A tryptophan, sitting in a loop beside a proline, is the landmark of this site on a bacterial glutaredoxin. The site also includes a phenylalanine, basic side chains and an acidic stretch of helix. The binder is a 92-residue minibinder that meets it with its first two helices. All structures and binding outcomes here are computed, not measured.

Target sequence: MLFMKGTPDMPRCGFSAQTVACLRDAGAEFGAMDILPDPRIRQTLSAHSGWPTIPQLFIDGQLVGGCDIVTELHESGQLRELVKAAA

Starting binder sequence: SPPVDMFRRFWEGIKKRLKKLAKKIRKTKDGKEKARLKRKLARKMRNFKIELAEYSGEVSPPPGMTEAEFKRSFDALDREIDREFKKLAKSV

Co-folded model of the target and the binder:
Amino acid sequence: MLFMKGTPDMPRCGFSAQTVACLRDAGAEFGAMDILPDPRIRQTLSAHSGWPTIPQLFIDGQLVGGCDIVTELHESGQLRELVKAAA
Amino acid sequence: SPPVDMFRRFWEGIKKRLKKLAKKIRKTKDGKEKARLKRKLARKMRNFKIELAEYSGEVSPPPGMTEAEFKRSFDALDREIDREFKKLAKSV
């Protein structure tokens, strides 16, 4: 599950767009939630995760990270393995 | 303030990761790989500043704090980050 600004087909932030691109390149099937329509989604999410910024990627209910971490995992090939194992 | 405190904890984690990257750059002997890692460090530092700017513009002051006080708290963190980024850049 990806919490993001905008939607995968119309991202509203460069960090969200980059994260979607990494997930697509890794062959992931993923659900997404746009946090912009309801500010309470972001507030609740960040309180739960301890991660202040958007996007936030969760795999099997566990926070993986934001754009920087997902990009790093993708560049090392580890993102492909994580999404494959979750499938 | 809770928003500044949350971002400060986030910064402490990022700072550790950037210091590890800087150490890797200093240990890297291959010039092409070293240059690649330096570009990576610079990109991460630029992107983190953008994240701070976006976060500080998206959160509200807590009750009992003026907008000016809230802004000053983020400005102080921003200056701390700038000092550390300058130090990291010089170290590589």
């Amino acid at each position: 599950m990806l919490f993001m600004k905008g939607t995968p087909d119309m991202p509203r932030c460069g960090f969200s767009a980059q994260t979607v691109a990494c997930l697509r390149d890794a062959g992931a099937e993923f659900g997404a939630m746009d946090i912009l329509p309801d500010p309470r989604i972001r507030q609740t999410l960040s309180a739960h995760s301890g991660w202040p910024t958007i996007p936030q990627l969760f795999i099997d209910g566990q926070l993986v990270g934001g754009c920087d971490i997902v990009t790093e995992l993708h560049e090392s090939g580890q993102l492909r393995e994580l999404v494959k194992a979750a499938a | 303030s809770p928003p500044v405190d949350m971002f400060r904890r986030f910064w402490e984690g990022i700072k550790k990761r950037l210091k590890k990257l800087a150490k890797k750059i200093r240990k890297t002997k291959d010039g092409k790989e070293k240059a690649r890692l330096k570009r990576k460090l610079a990109r991460k530092m630029r992107n983190f500043k953008i994240e701070l700017a976006e976060y500080s513009g998206e959160v509200s002051p807590p009750p009992g704090m003026t907008e000016a006080e809230f802004k000053r708290s983020f400005d102080a963190l921003d200056r701390e980050i700038d000092r550390e980024f300058k130090k990291l850049a010089k170290s590589v």

Every swap is in the binder, and each variant is built on and compared with the running best, initially the starting design.

Problem: Binder Lys15, in helix 1, has no steady target contact. Claim: the Lys15→Leu variant is a better binder than the running best. Agree or disagree?

Solution: Disagree; it is predicted to be about equal. Leucine makes no lasting contact either, which probably explains the indifference. Lys15 stays.

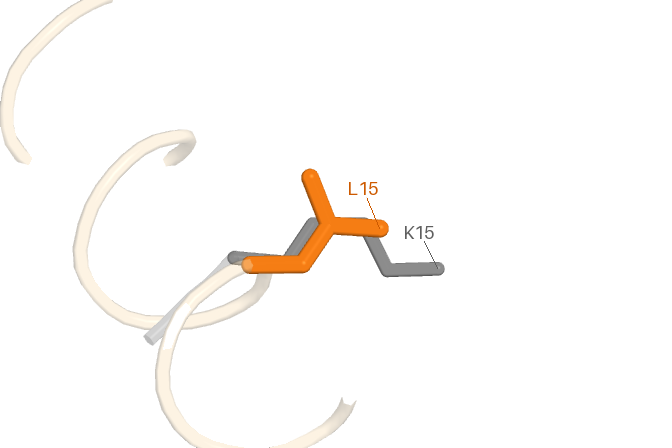
Lys15→Leu, with the old side chain gray and the new one orange; target residues, blue in close-ups, are too distant to be drawn here. Only one of the repeated predictions is pictured each time, with dashes for its possible hydrogen bonds; the description keeps to bonds found in a majority of the models.

Problem: Binder Lys44, in helix 2, forms salt bridges with target Asp68 and Glu72. Does Lys44→Arg leave binding intact?

Solution: No, it impairs predicted binding. Arginine bridges only to Glu72, and binder Glu51 ends up near the like-charged target Asp68. The broader arginine tip seems to fit this acidic pair less well.

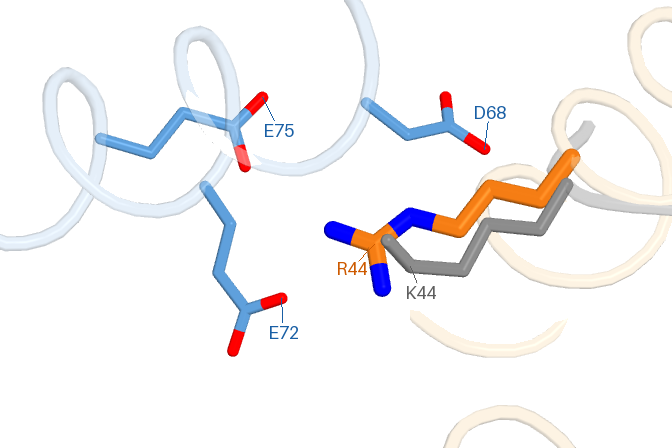
Lys44→Arg, with target Asp68, Glu72 and Glu75.

Problem: Binder Arg17, in helix 1, forms a salt bridge with target Asp68. How does Arg17→Tyr look for binding?

Solution: Poor; modelled binding deteriorates. Tyrosine hydrogen-bonds to target Glu72 instead, and a neutral hydroxyl is probably a weak substitute for a positive charge against this acidic helix.

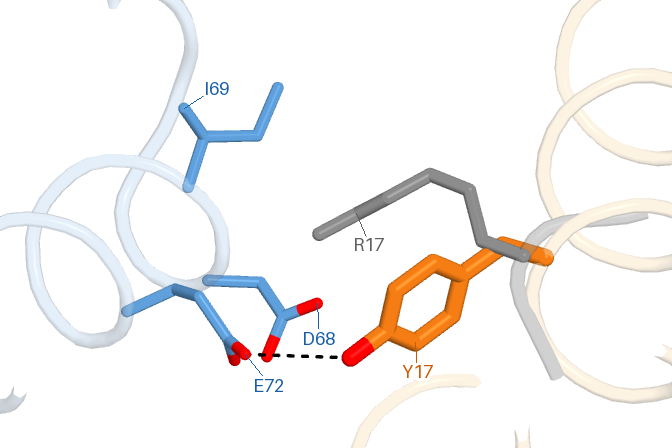
Arg17→Tyr, with target Asp68, Ile69 and Glu72.

Problem: Binder Phe10, in helix 1, rests against target Trp51 and Pro52, while binder Ser73, in helix 3, has no steady contact. Could you tell me whether Phe10→His + Ser73→Ala improves affinity?

Solution: Yes, predicted affinity improves, and this becomes the running best. Histidine keeps the same partners, alanine stays off the target, and binder Phe7 and Tyr55 now reach target Thr53. The smaller ring may let the loop settle closer, though this variant alone cannot separate the swaps.

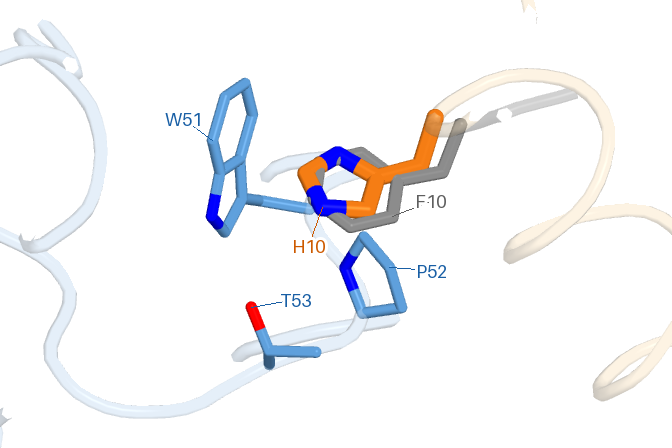
Phe10→His, with target Trp51, Pro52 and Thr53.

Problem: Binder Phe7, in helix 1, lies against target Pro52 and Thr53. Up, down, or flat: binding after Phe7→Met?

Solution: Flat, by prediction. Methionine keeps Pro52 but not Thr53, suggesting that a sizeable nonpolar group on the proline is enough. Phe7 is retained.

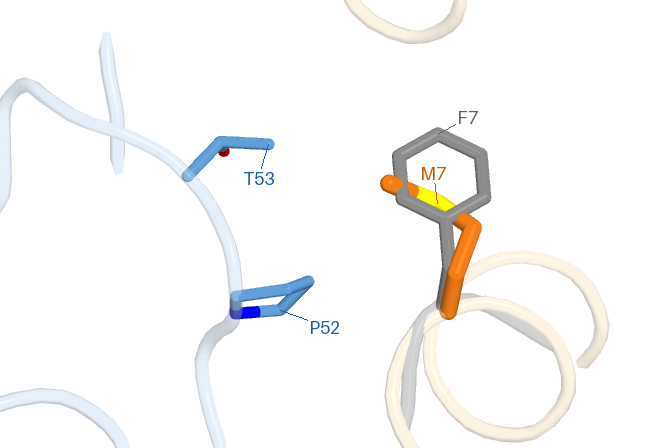
Phe7→Met, with target Pro52 and Thr53.

Problem: Binder Lys44 pairs with target Asp68 and Glu72. Claim: the Lys44→Tyr variant binds better than the running best. Agree or disagree?

Solution: Disagree; it is predicted to bind far worse. Tyrosine leans on Asp68 and hydrogen-bonds to Glu72. Binder Arg17 loses its own bridge to Asp68 and meets target Ile69, while binder Asn47 gains a hydrogen bond to Asp68. These new contacts apparently cannot replace the charge pairs.

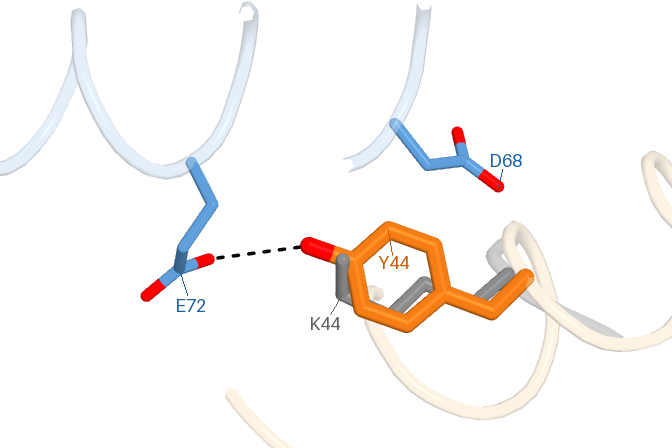
Lys44→Tyr, with target Asp68 and Glu72.

Problem: The running best still has Lys44 bridging target Asp68 and Glu72. Does Lys44→Val leave binding intact?

Solution: No, computed binding weakens. The short, uncharged valine has no steady hold on the target. Binder Arg17 picks up a salt bridge to Glu72, which may cushion the loss.

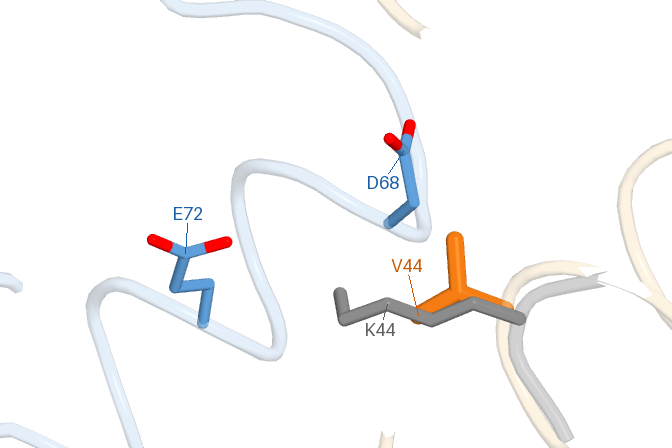
Lys44→Val, with target Asp68 and Glu72.

Problem: Binder Glu51, in helix 2, sits against target Phe15 and Thr53 and hydrogen-bonds to the latter. How does Glu51→Met look for binding?

Solution: Poor; predicted binding declines. Methionine touches both residues but makes no hydrogen bond, and binder Tyr55 slips off Thr53. The polar link probably helps position the target loop.

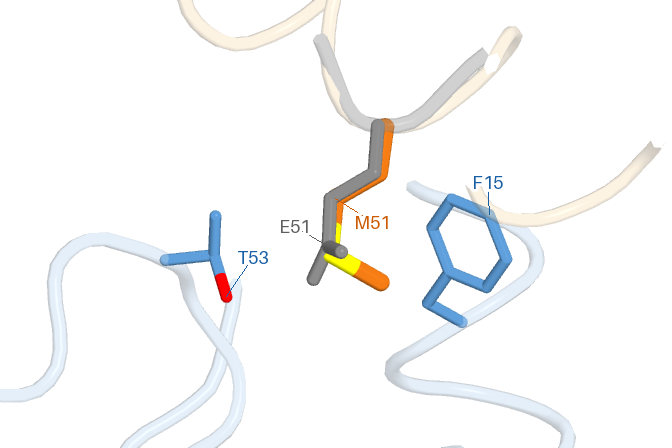
Glu51→Met, with target Phe15 and Thr53.

Problem: Binder His10 nestles against target Trp51 and Pro52. Could you tell me whether His10→Val improves affinity?

Solution: No, expected affinity drops sharply. The binder can no longer be placed reliably, so there are no new contacts to read. A short, branched side chain may fail to cover the two target rings, and valine also suits helices poorly.

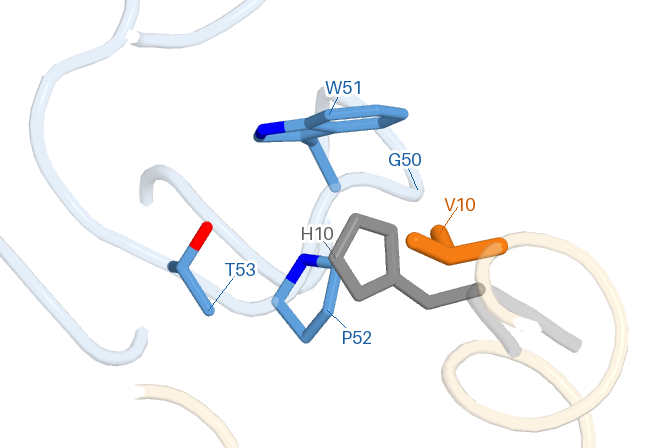
His10→Val, with target Gly50, Trp51, Pro52 and Thr53.

Problem: Binder Lys44 bridges target Asp68 and Glu72, and binder Glu51 engages target Phe15 and Thr53. Up, down, or flat: binding after Lys44→Glu + Glu51→Ser?

Solution: Far down in the prediction, with no trustworthy arrangement of the complex. Glutamate would likely repel the acidic pair, and serine may be too short to reach Thr53, but the blame cannot be apportioned.

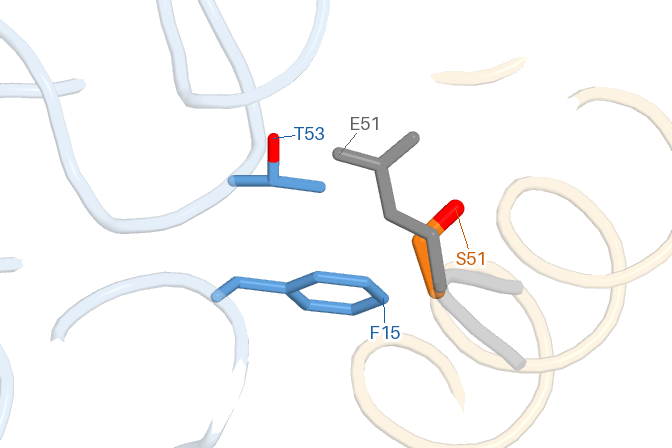
Glu51→Ser, with target Phe15 and Thr53.

Problem: Binder Met6, in helix 1, touches target Ser46, Gly50 and Pro52; binder Glu54, in helix 2, forms a salt bridge with target Lys5. Claim: Met6→Trp + Glu54→Phe makes a better binder. Agree or disagree?

Solution: Disagree; it is computed to bind far worse, and no dependable binding mode emerges. Either bulky ring might crowd the interface, though neither is tested alone.

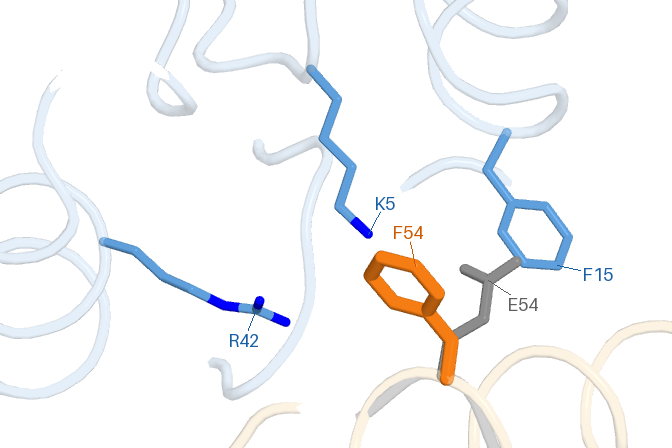
Glu54→Phe, with the variant laid onto the earlier design's pose beside target Lys5, Phe15 and Arg42.

Problem: Binder Glu54 pairs with target Lys5, while binder Asp82, in helix 3, has no steady contact. Does Glu54→Gln + Asp82→Ser leave binding intact?

Solution: Yes, and predicted binding improves, so both swaps carry forward. Glutamine only grazes target Lys5, Cys13 and Phe15, serine stays off the target, and binder Arg17 gains contact with target Ile69. The lost salt bridge appears dispensable. Shedding two negative charges may suit a partly acidic site, but neither swap can take sole credit.

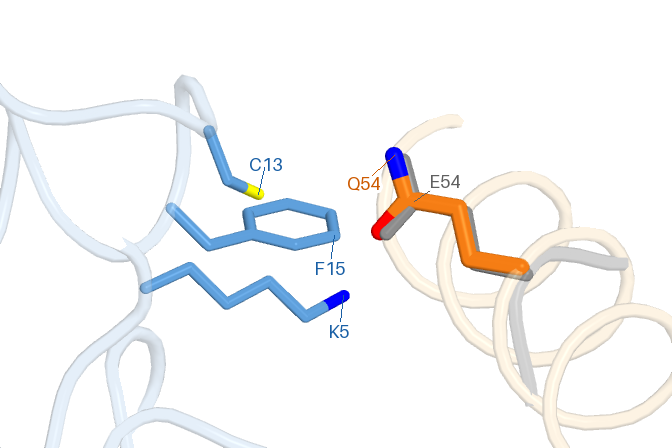
Glu54→Gln, with target Lys5, Cys13 and Phe15.

Problem: In binder helix 2, Lys40 bridges target Glu72 and Glu75, and Tyr55 lies on target Pro52 and Thr53. How does Lys40→Ala + Tyr55→Gln look for binding?

Solution: Very poor; modelled binding deteriorates greatly. Alanine loses hold of the target. Glutamine keeps Thr53 and hydrogen-bonds to target Arg42 and the backbone of target Ile54, but leaves Pro52. Binder Lys44 also loses its bridge to target Asp68, and binder Glu51 its hydrogen bond to Thr53. The combined losses probably outweigh the new bonds.

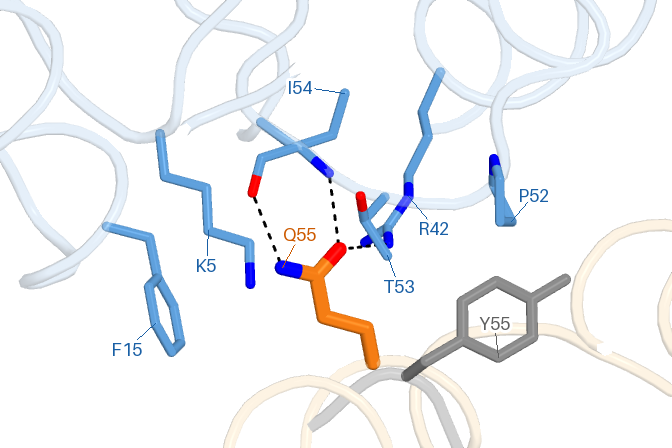
Tyr55→Gln, with target residues including Arg42, Pro52, Thr53 and Ile54.

Problem: Binder Phe7 covers target Pro52 and Thr53, and binder Arg43, in helix 2, currently bridges target Glu75. Could you tell me whether Phe7→Ser + Arg43→Asn improves affinity?

Solution: No, predicted affinity falls steeply. Serine scarcely reaches Pro52, and asparagine has no steady partner. Thr53 also loses its hydrogen bond with binder Glu51 and its contact with binder Tyr55. Lost nonpolar bulk, lost charge or both could be responsible.

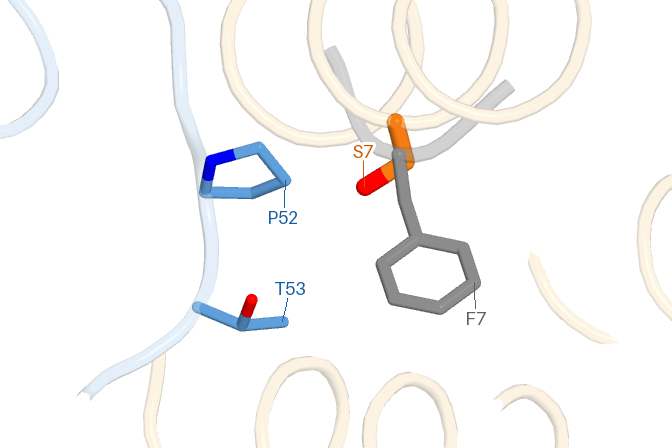
Phe7→Ser, with target Pro52 and Thr53.

Problem: Binder His10 meets target Trp51 and Pro52, while binder Ala68, in helix 3, has no steady contact. Up, down, or flat: binding after His10→Phe + Ala68→Glu?

Solution: Down, as computed. Phenylalanine keeps both partners and glutamate finds none, but binder Phe7 and Tyr55 lose target Thr53. The ring change is the likelier cause, though the added charge could contribute.

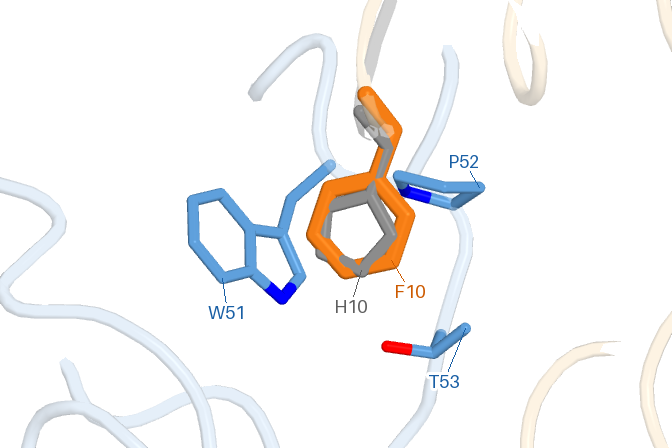
His10→Phe, with target Trp51, Pro52 and Thr53.

Problem: The running best keeps His10 against target Trp51 and Pro52. Claim: His10→Phe alone makes a better binder. Agree or disagree?

Solution: Disagree; it is predicted to bind worse. The ring retains its partners, yet binder Phe7 and Tyr55 again lose target Thr53. This isolates the benefit of histidine, which seems large enough to cover the loop, unlike valine, yet compact enough to let its neighbours close in.

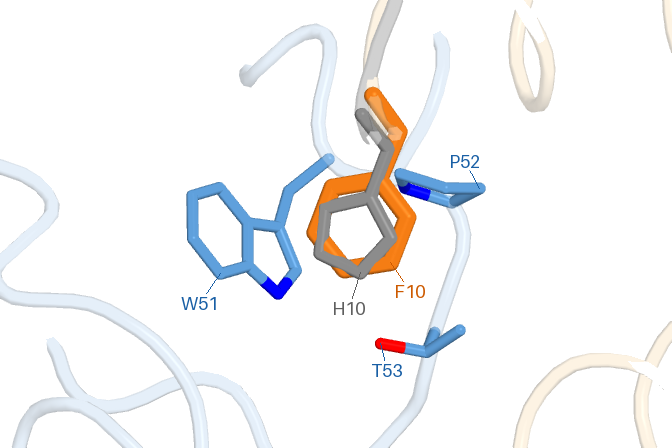
His10→Phe, beside target Trp51, Pro52 and Thr53.

Problem: Binder Tyr55 rests on target Pro52 and Thr53. Does Tyr55→Phe leave binding intact?

Solution: No, it impairs modelled binding. Phenylalanine keeps both contacts, but binder Glu51 comes away from target Phe15. The hydroxyl may help seat this region, although no hydrogen bond from it to the target is seen.

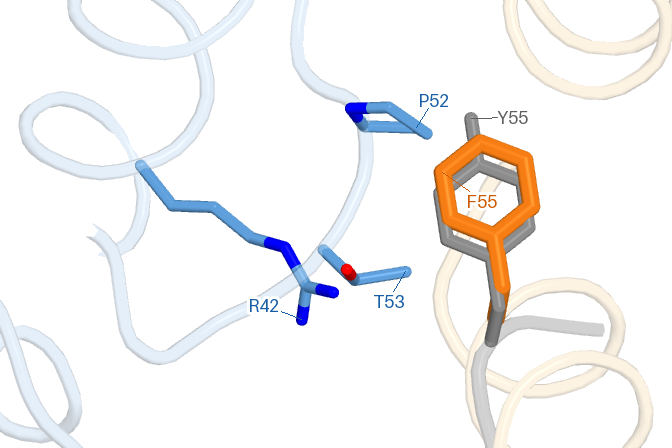
Tyr55→Phe, with target Arg42, Pro52 and Thr53.

Problem: Binder Trp11, in helix 1, has no steady target contact. How does Trp11→Phe look for binding?

Solution: Promising: predicted binding improves, and the swap joins the running best. Phenylalanine does not engage the target either, so contacts do not explain the gain. Packing within the binder may be involved.

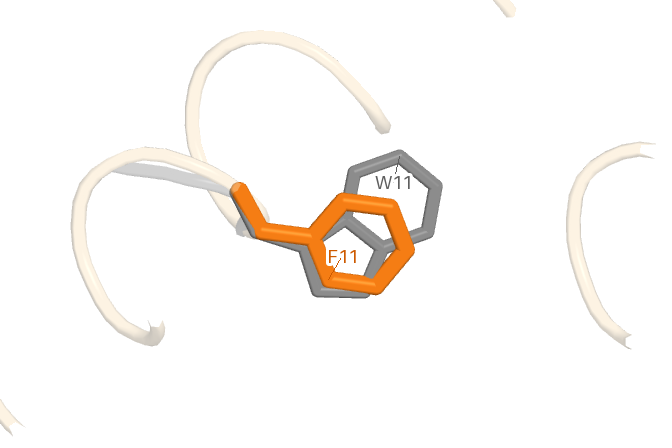
Trp11→Phe, with no target residue near enough to draw.

Problem: Binder Ile14, in helix 1, just brushes target Asp68. Could you tell me whether Ile14→Phe improves affinity?

Solution: Yes, computed affinity improves, and the swap is kept. Phenylalanine also only skims Asp68, leaving the gain unexplained by contacts. The larger ring might brace the binder's helices.

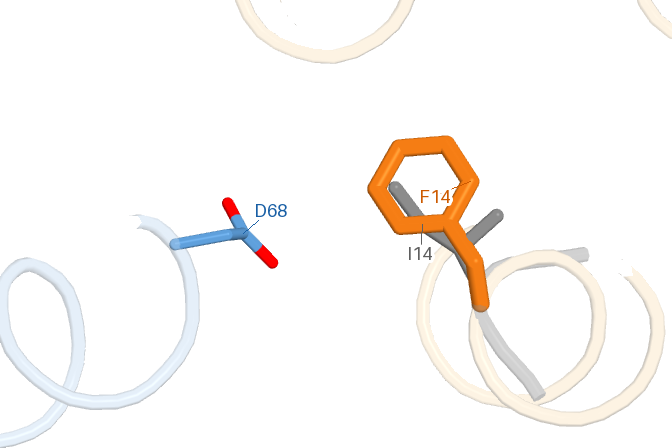
Ile14→Phe, with target Asp68.

The overall best design carries Phe10→His + Trp11→Phe + Ile14→Phe + Glu54→Gln + Ser73→Ala + Asp82→Ser. It is predicted to bind far better than the start, with a confidently modelled interface.

Final binder sequence: SPPVDMFRRHFEGFKKRLKKLAKKIRKTKDGKEKARLKRKLARKMRNFKIELAQYSGEVSPPPGMTEAEFKRAFDALDREISREFKKLAKSV

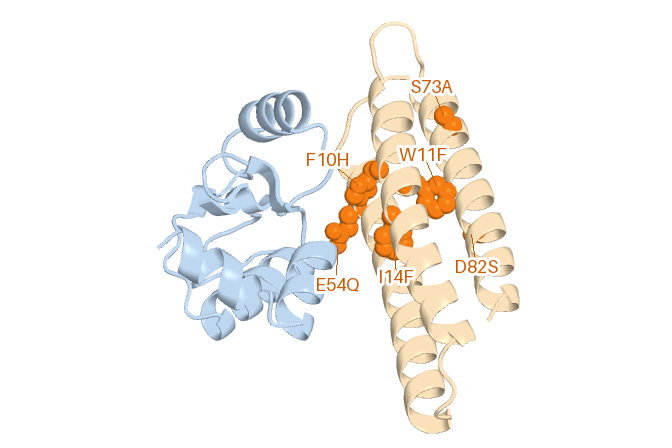
The whole final complex, with the target pale blue, the binder pale orange and side chains that differ from the start as orange spheres.

The predictions favor a close fit around the target loop of Trp51, Pro52 and Thr53. On the binder, that means histidine at 10 rather than phenylalanine or valine, a sizeable nonpolar side chain at 7, tyrosine at 55, and glutamate at 51 to hydrogen-bond to Thr53. Binder Met6 adds contact with target Ser46 and Pro52. Binder Asn47 and Ile50 cover target Phe15, and binder Glu58 pairs with target Lys5 and Arg42, though these three positions are never varied.

Opposite target Asp68, Glu72 and Glu75, the predictions favor positive charge: binder Arg17 and, specifically, lysine at 44. Binder Lys40 and Arg43 probably help too, although each is removed only alongside another swap. Phenylalanine is favored at binder positions 11 and 14 despite little or no target contact, and position 54 accepts a neutral glutamine.

The changes to avoid, by these predictions, are neutralizing or reversing the charges facing the acidic helix, putting small side chains against the loop, and adding bulky rings at binder positions 6 and 54 together.